Designing a minibinder against the regulatory protein RecX

This site on RecX, a regulatory protein from the Microgenomates group, poses a problem of mixed chemistry. Aliphatic side chains and tyrosine rings lie among arginines and glutamates on a largely helical surface, so a binder has to cover nonpolar patches while accommodating the charges beside them. We begin with a 64-residue minibinder that meets the site with two helices.

Target sequence: MNSTHELLLVDAYRLLSRRPQSEKELRTKFQQYGYKKKIEDLLDNINYVVEQLKKEEYIDDKKFADWYVSQRQDFRPRSKRRLTVELTQKGISDEIIEIALEGYNEELVLKKLIEKKKEGYSTEELINYLLGQGFPYDLIKTVL

Starting binder: NSEQAERLIRILERLFKEFRRVAKRFEESKKKSGKPNKELEERLKETLKAILEAMIELIKDMKQ

Co-folded model of the target and the binder:
């Protein structure tokens, strides 16, 4: 392992100590860091380090997606559609997203969001808001 | 939680290994040249900062 790999690894460990990272997130941060440090053969060095981090299980997009969904269910209620968009932006594959959402209780999440918002909205306004958040109309009708 | 704590401990082990490696190079370089290598010194500082950040996260996790 050369000194360029060691620089990238120390930065990755710093980022990973705060929260999980997706592979795409780390690659993006390595591009920014490596450009700033003027690292030669940057793509090859990034590929090597990312593969080592995956091999040693410091990054895992399946675990990232599970963590991400869990955080949003408990603290920031989200529809499945919105979670899918957010995870796609993080570089998570459709297959992993589908698996991560298998146990997601969207009805319960919807009920929690309705309770928080209902005092400030008419029924029509609330339906439009929930549709805008990506909740399916049939589910909204079931809960309201 | 224990999974997060185990993850942070593994990260700390890697960072301490890196710190030891760079510290050895720093001392060997100083011995040969008679002066501190500024690049190696900066790497020591960066690695130490990463260690401190990971320790703070571990302490936060233990309070959960």

All structures and binding outcomes here are computational estimates, and none has been measured. Each round mutates the running best, and mutations carry forward only if they improve on it.

1. Arg25Phe, on helix 1, is probably a neutral change for predicted binding. The arginine forms a salt bridge with target Glu6, whereas the ring lies against target Met1. Binder Arg43 also loses its bridge to Glu6, and binder Arg14 its hydrogen bond to target Tyr58. The new packing may offset these losses, but Arg25 stays.

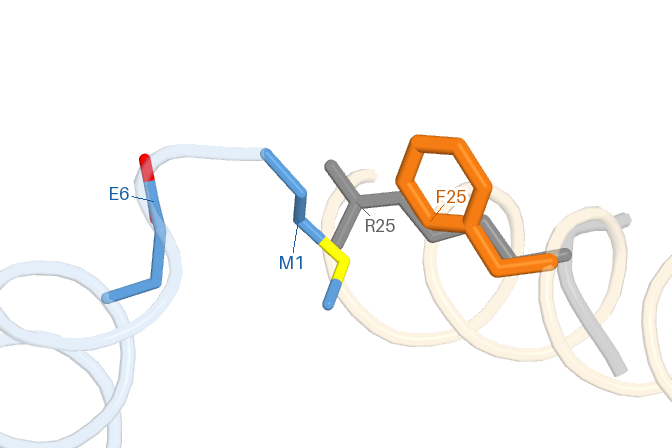
Arg25Phe, with the old side chain in gray, the new one in orange, and target Met1 and Glu6 in blue. In every panel, a dashed line is a polar contact in that particular model; the discussion ignores those that don't recur across predictions.

2. What Glu53Lys does, basically, is reduce predicted binding. Either side chain at this helix 2 position rests against target Arg14, but lysine brings a positive charge close to the guanidinium group. Repulsion is the likely cost, and the glutamate is retained.

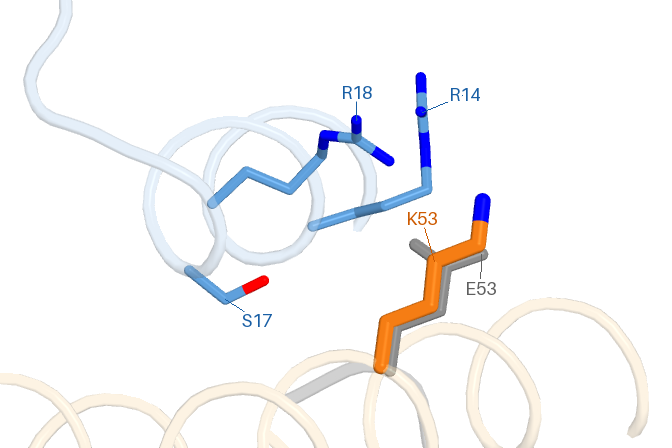
Glu53Lys beside target Arg14, Ser17 and Arg18.

3. With Ala50Asn in place, the binder is predicted to fall far short of the running best. The alanine, on helix 2, sits against target Arg14. The mutant cannot be placed reliably on the target, so I can only infer that a larger, polar group fits poorly here.

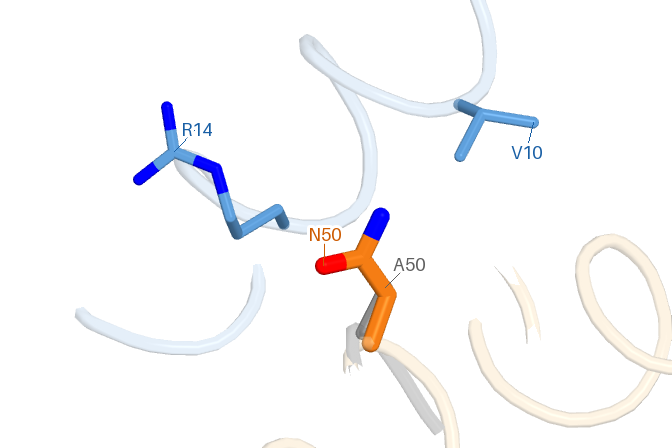
Ala50Asn with target Val10 and Arg14.

4. According to the structural model, Arg7Glu leaves binding essentially unaffected. On helix 1, a hydrogen bond to the backbone of target Leu16 gives way to a glancing contact with target Tyr58, while binder Thr47 settles against target Val10. That hydrogen bond seems dispensable, but with nothing gained, Arg7 stays.

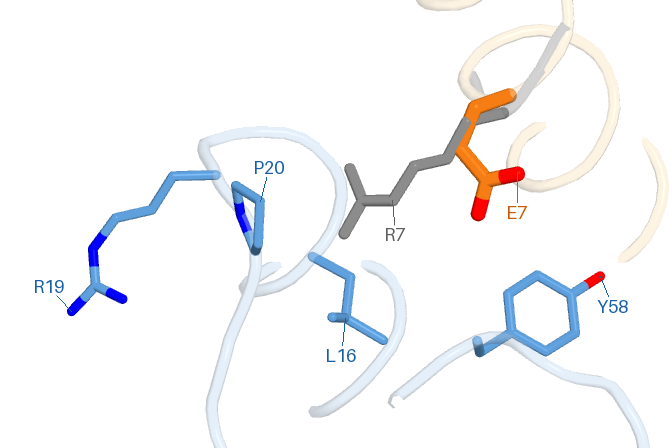
Arg7Glu near target Leu16, Arg19, Pro20 and Tyr58.

5. Once Arg14Thr/Glu53Ser is made, the binder is expected to grip more loosely than the running best. On helix 1, Thr14 still meets target Tyr13 and hydrogen-bonds to target Tyr58, but the salt bridge to target Glu56 is gone. Ser53 trades packing against target Arg14 for a hydrogen bond to target Ser17. Binder Glu57 also reaches Ser17, and binder Glu18 comes off target Val10. Either mutation could be responsible, and both are dropped.

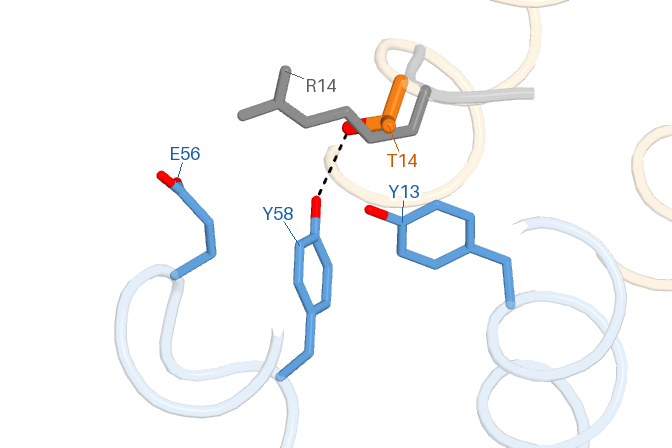
Arg14Thr with target Tyr13, Glu56 and Tyr58.

6. Gln4Trp probably makes a better binder, going by the prediction. Near the start of helix 1, the glutamine only grazes target Ser17. The indole spreads across target Ser17, Arg18, Arg19 and Pro20, where a helix runs into a loop. Burying that surface apparently outweighs the loss of the hydrogen bond from binder Arg14 to target Tyr58. Trp4 is carried forward.

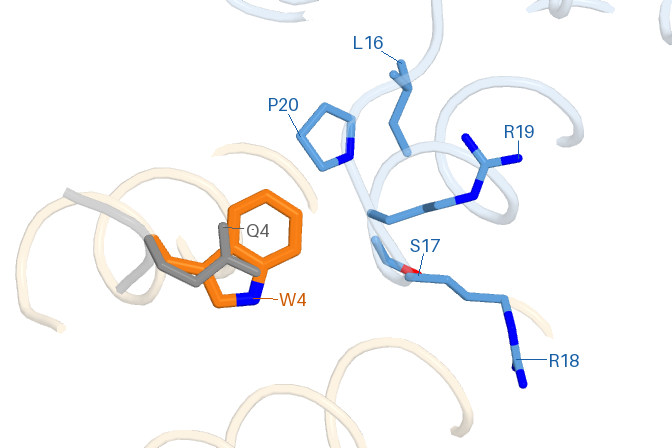
Gln4Trp alongside the target stretch from Leu16 to Pro20.

7. What Ala50Glu does is cut predicted binding sharply. One might expect a carboxylate to pair with target Arg14, which the alanine contacts, yet no credible bound arrangement emerges. Taken with the asparagine result, this suggests that the position has little room, or little tolerance for polar groups. Ala50 stays.

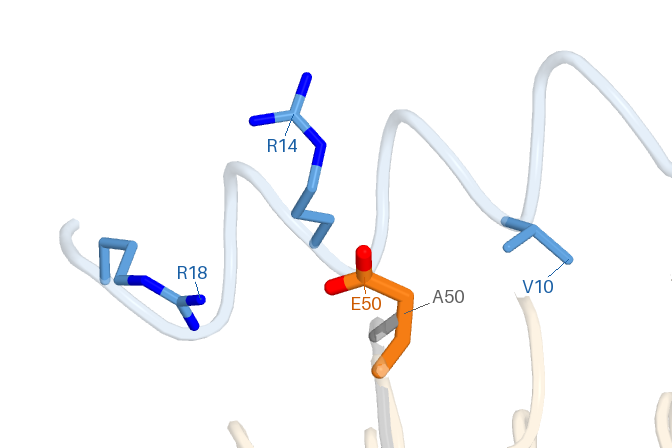
Ala50Glu with target Val10, Arg14 and Arg18.

8. With Ile11Gln in place, the modelled binder appears to underperform the running best by a wide margin. The isoleucine projects from helix 1 into a patch formed by target Tyr13, Leu16, Ser17 and Tyr58. The mutant's placement is too uncertain to read, but an amide there would presumably shed water without adequate compensation.

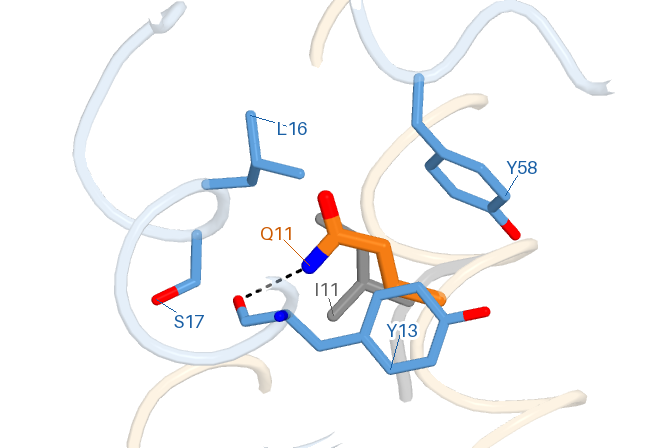
Ile11Gln among target Tyr13, Leu16, Ser17 and Tyr58.

9. According to the model, Glu46Val leaves binding about where it was. This helix 2 glutamate pairs with target Lys37 in the starting design, but in the running best it merely brushes target Val10, as does the valine. The position looks peripheral, and Glu46 remains.

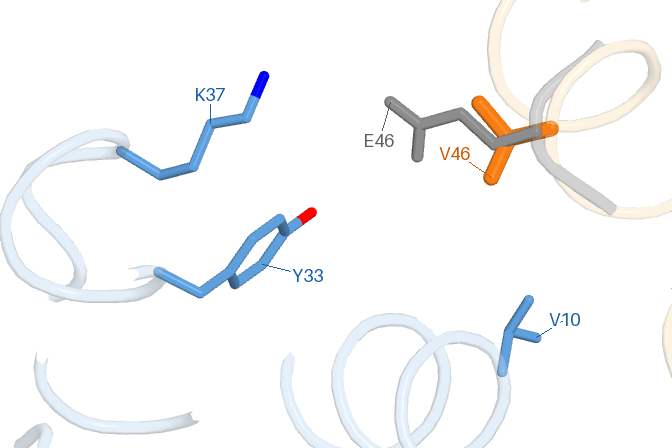
Glu46Val near target Val10, Tyr33 and Lys37.

10. Once Leu15Ala is made, the predicted grip is far looser than that of the running best. The leucine, a turn along from binder Ile11, covers target Val10 and Tyr13, and without it no dependable complex is found. A methyl group is probably too short to fill that hydrophobic space.

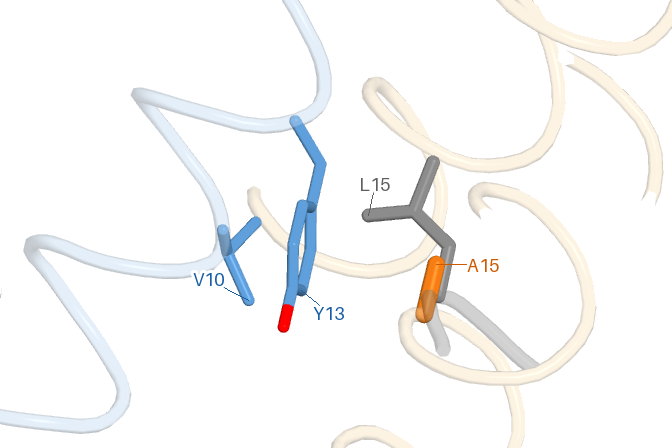
Leu15Ala with target Val10 and Tyr13.

11. Leu15Met/Arg21Asp, both on helix 1, probably gives a worse binder, as computed. Methionine keeps the contact with target Tyr13 but not Val10. Aspartate gives up the salt bridge to target Glu6 and finds no lasting partner, and binder Glu18 also stops packing against Glu6. Poorer shape and lost charge pairing cannot be separated here, and neither mutation is kept.

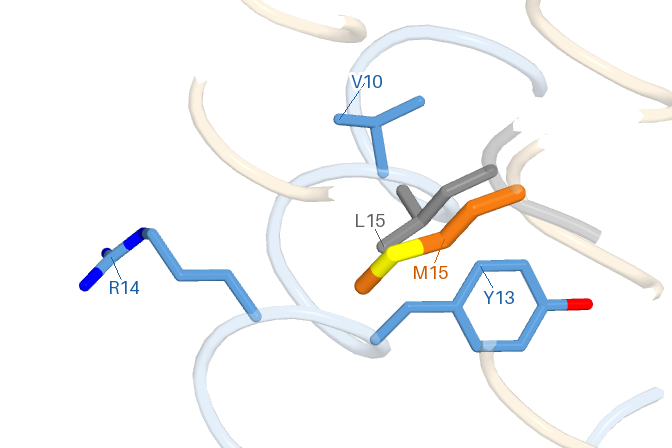
Leu15Met beside target Val10, Tyr13 and Arg14.

12. What Arg7Phe/Arg14Lys does is boost predicted binding. Binder Arg7, which in the running best hydrogen-bonds to the backbone of target Tyr58, becomes a ring lying against target Leu16 and Tyr58. Lys14 preserves the contact with target Tyr13 and the bridge to target Glu56, and adds packing against Tyr58. Better burial around that tyrosine plausibly explains the gain, and the pair goes forward together.

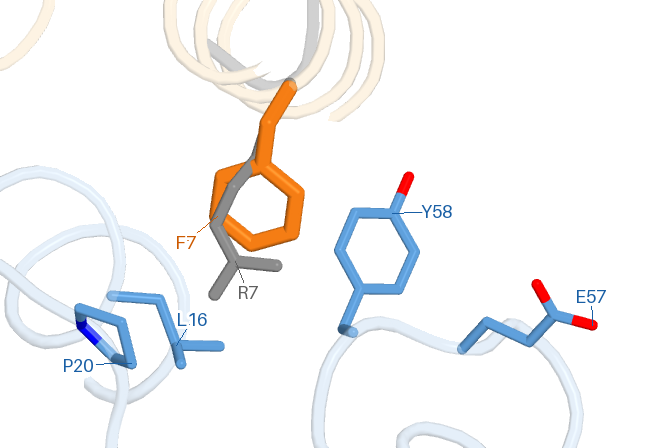
Arg7Phe with target Leu16, Pro20, Glu57 and Tyr58.

13. With Phe7Leu in place, the binder appears in the model to trail the running best. Leucine still reaches target Tyr58 but loses target Leu16, and a new salt bridge from binder Glu3 to target Lys63 does not make up the difference. Hydrophobicity alone seems insufficient without the ring's reach, so Phe7 stays.

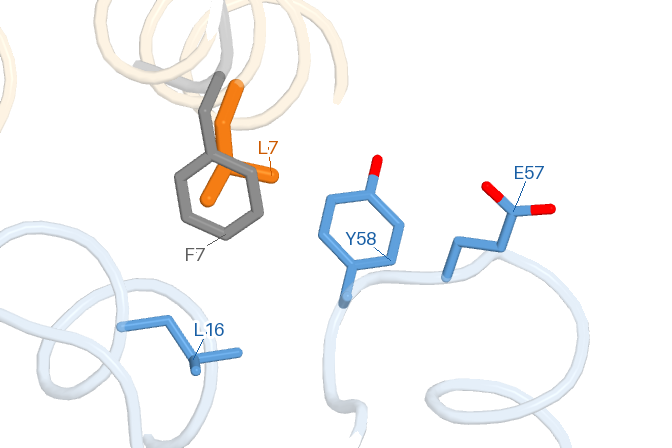
Phe7Leu near target Leu16, Glu57 and Tyr58.

14. According to the structural model, Trp4Arg/Glu57Leu decreases binding. Arginine replaces the indole's broad packing with hydrogen bonds to the backbone of target Ser17 and Arg18. On helix 2, Leu57 keeps the contact with Arg18 and adds Ser17, while binder Glu53 comes away from target Arg14. I suspect the loss of the indole, given round 6, although the leucine is not tested alone. Both are discarded.

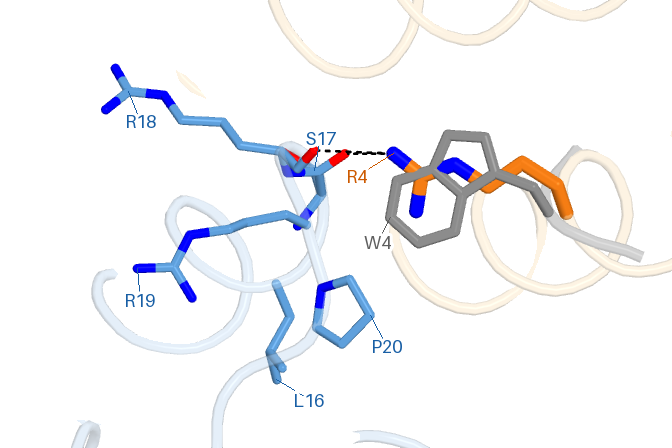
Trp4Arg alongside target Leu16 through Pro20.

15. Once Arg10Glu is made, the binder is expected to hold the target less tightly than the running best does. Both side chains reach from helix 1 to target Tyr58, but a hydrogen bond to the backbone of target Glu56 is exchanged for one to the tyrosine. A carboxylate cannot donate to a carbonyl and may be unwelcome near target Glu56 and Glu57. Arg10 remains.

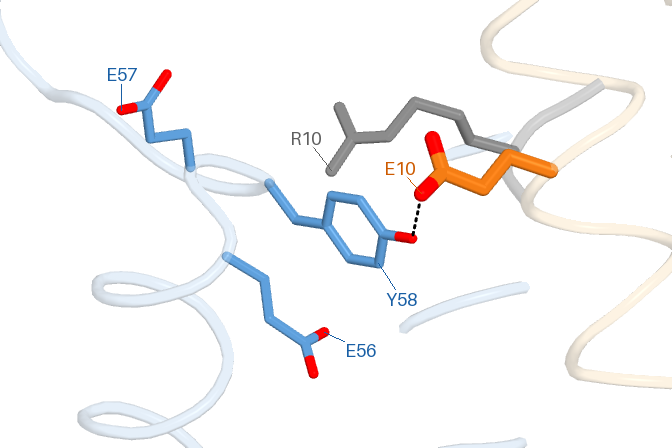
Arg10Glu with target Glu56, Glu57 and Tyr58.

16. Glu18Ile is probably a change for the better in predicted affinity. The helix 1 glutamate lies against target Glu6 and Val10, putting like charges close together. Isoleucine keeps that packing and extends it to target Tyr13, while binder Thr47 meets Val10. Relief of repulsion and added hydrophobic burial may both contribute. Ile18 joins the running best.

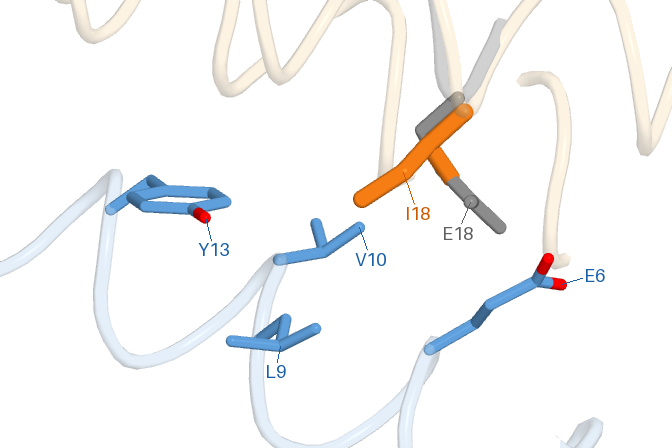
Glu18Ile beside target Glu6, Leu9, Val10 and Tyr13.

17. What Glu57Asn does, basically, is leave predicted binding as it was. The glutamate rests on target Arg18, whereas the asparagine turns to target Ser17, packing there and hydrogen-bonding to its side chain and backbone. Binder Glu53 gains a salt bridge to Arg18. The added polar contacts bring no evident benefit, and Glu57 is retained.

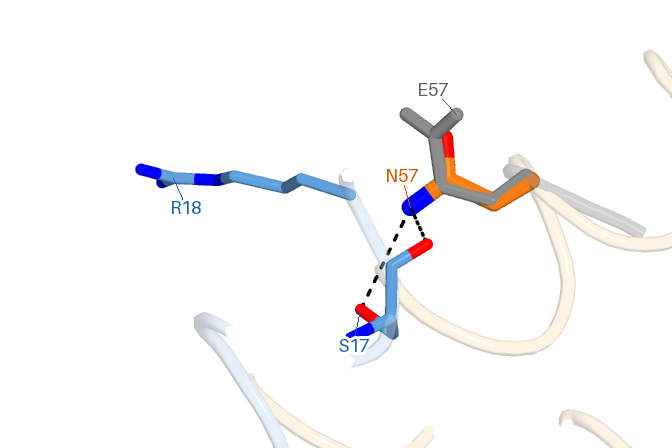
Glu57Asn with target Ser17 and Arg18.

The best design overall comes from round 16 and carries Gln4Trp/Arg7Phe/Arg14Lys/Glu18Ile. It is predicted to bind far better than the starting design, and its interface is modelled with confidence.

Final binder: NSEWAEFLIRILEKLFKIFRRVAKRFEESKKKSGKPNKELEERLKETLKAILEAMIELIKDMKQ

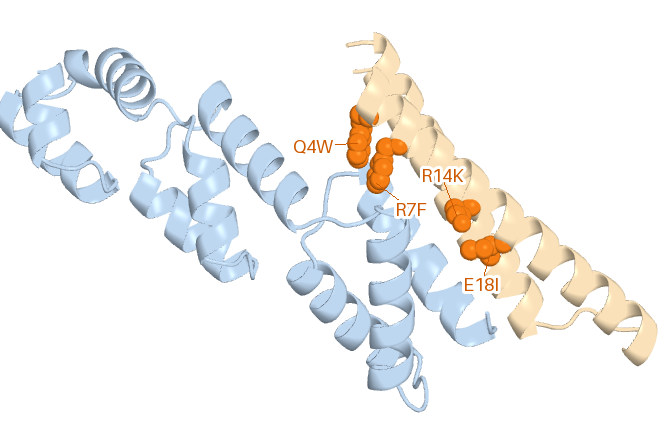
The whole final complex, with the target in pale blue, the binder in pale orange, and side chains that differ from the start as orange spheres.

For this target, the predictions favor a hydrophobic stripe along binder helix 1. Ile11 and Leu15 form its center, around target Tyr13, and a branched aliphatic residue at 18 extends it. At the other end they favor large aromatics: tryptophan at 4 across target Ser17 to Pro20, and phenylalanine at 7 spanning target Leu16 and Tyr58. Positive side chains flank the stripe, with Arg10 and a basic residue at 14 facing target Glu56. Binder Arg21, Arg25 and Arg43 gather around target Glu6, although not every one of those bridges appears necessary.

On helix 2, the predictions favor a small alanine at 50 and glutamate over lysine at 53, near target Arg14, while 46 and 57 tolerate the single substitutions tried. They argue against a polar residue at 11, a truncated side chain at 15, larger polar groups at 50, and like charges facing each other across the interface.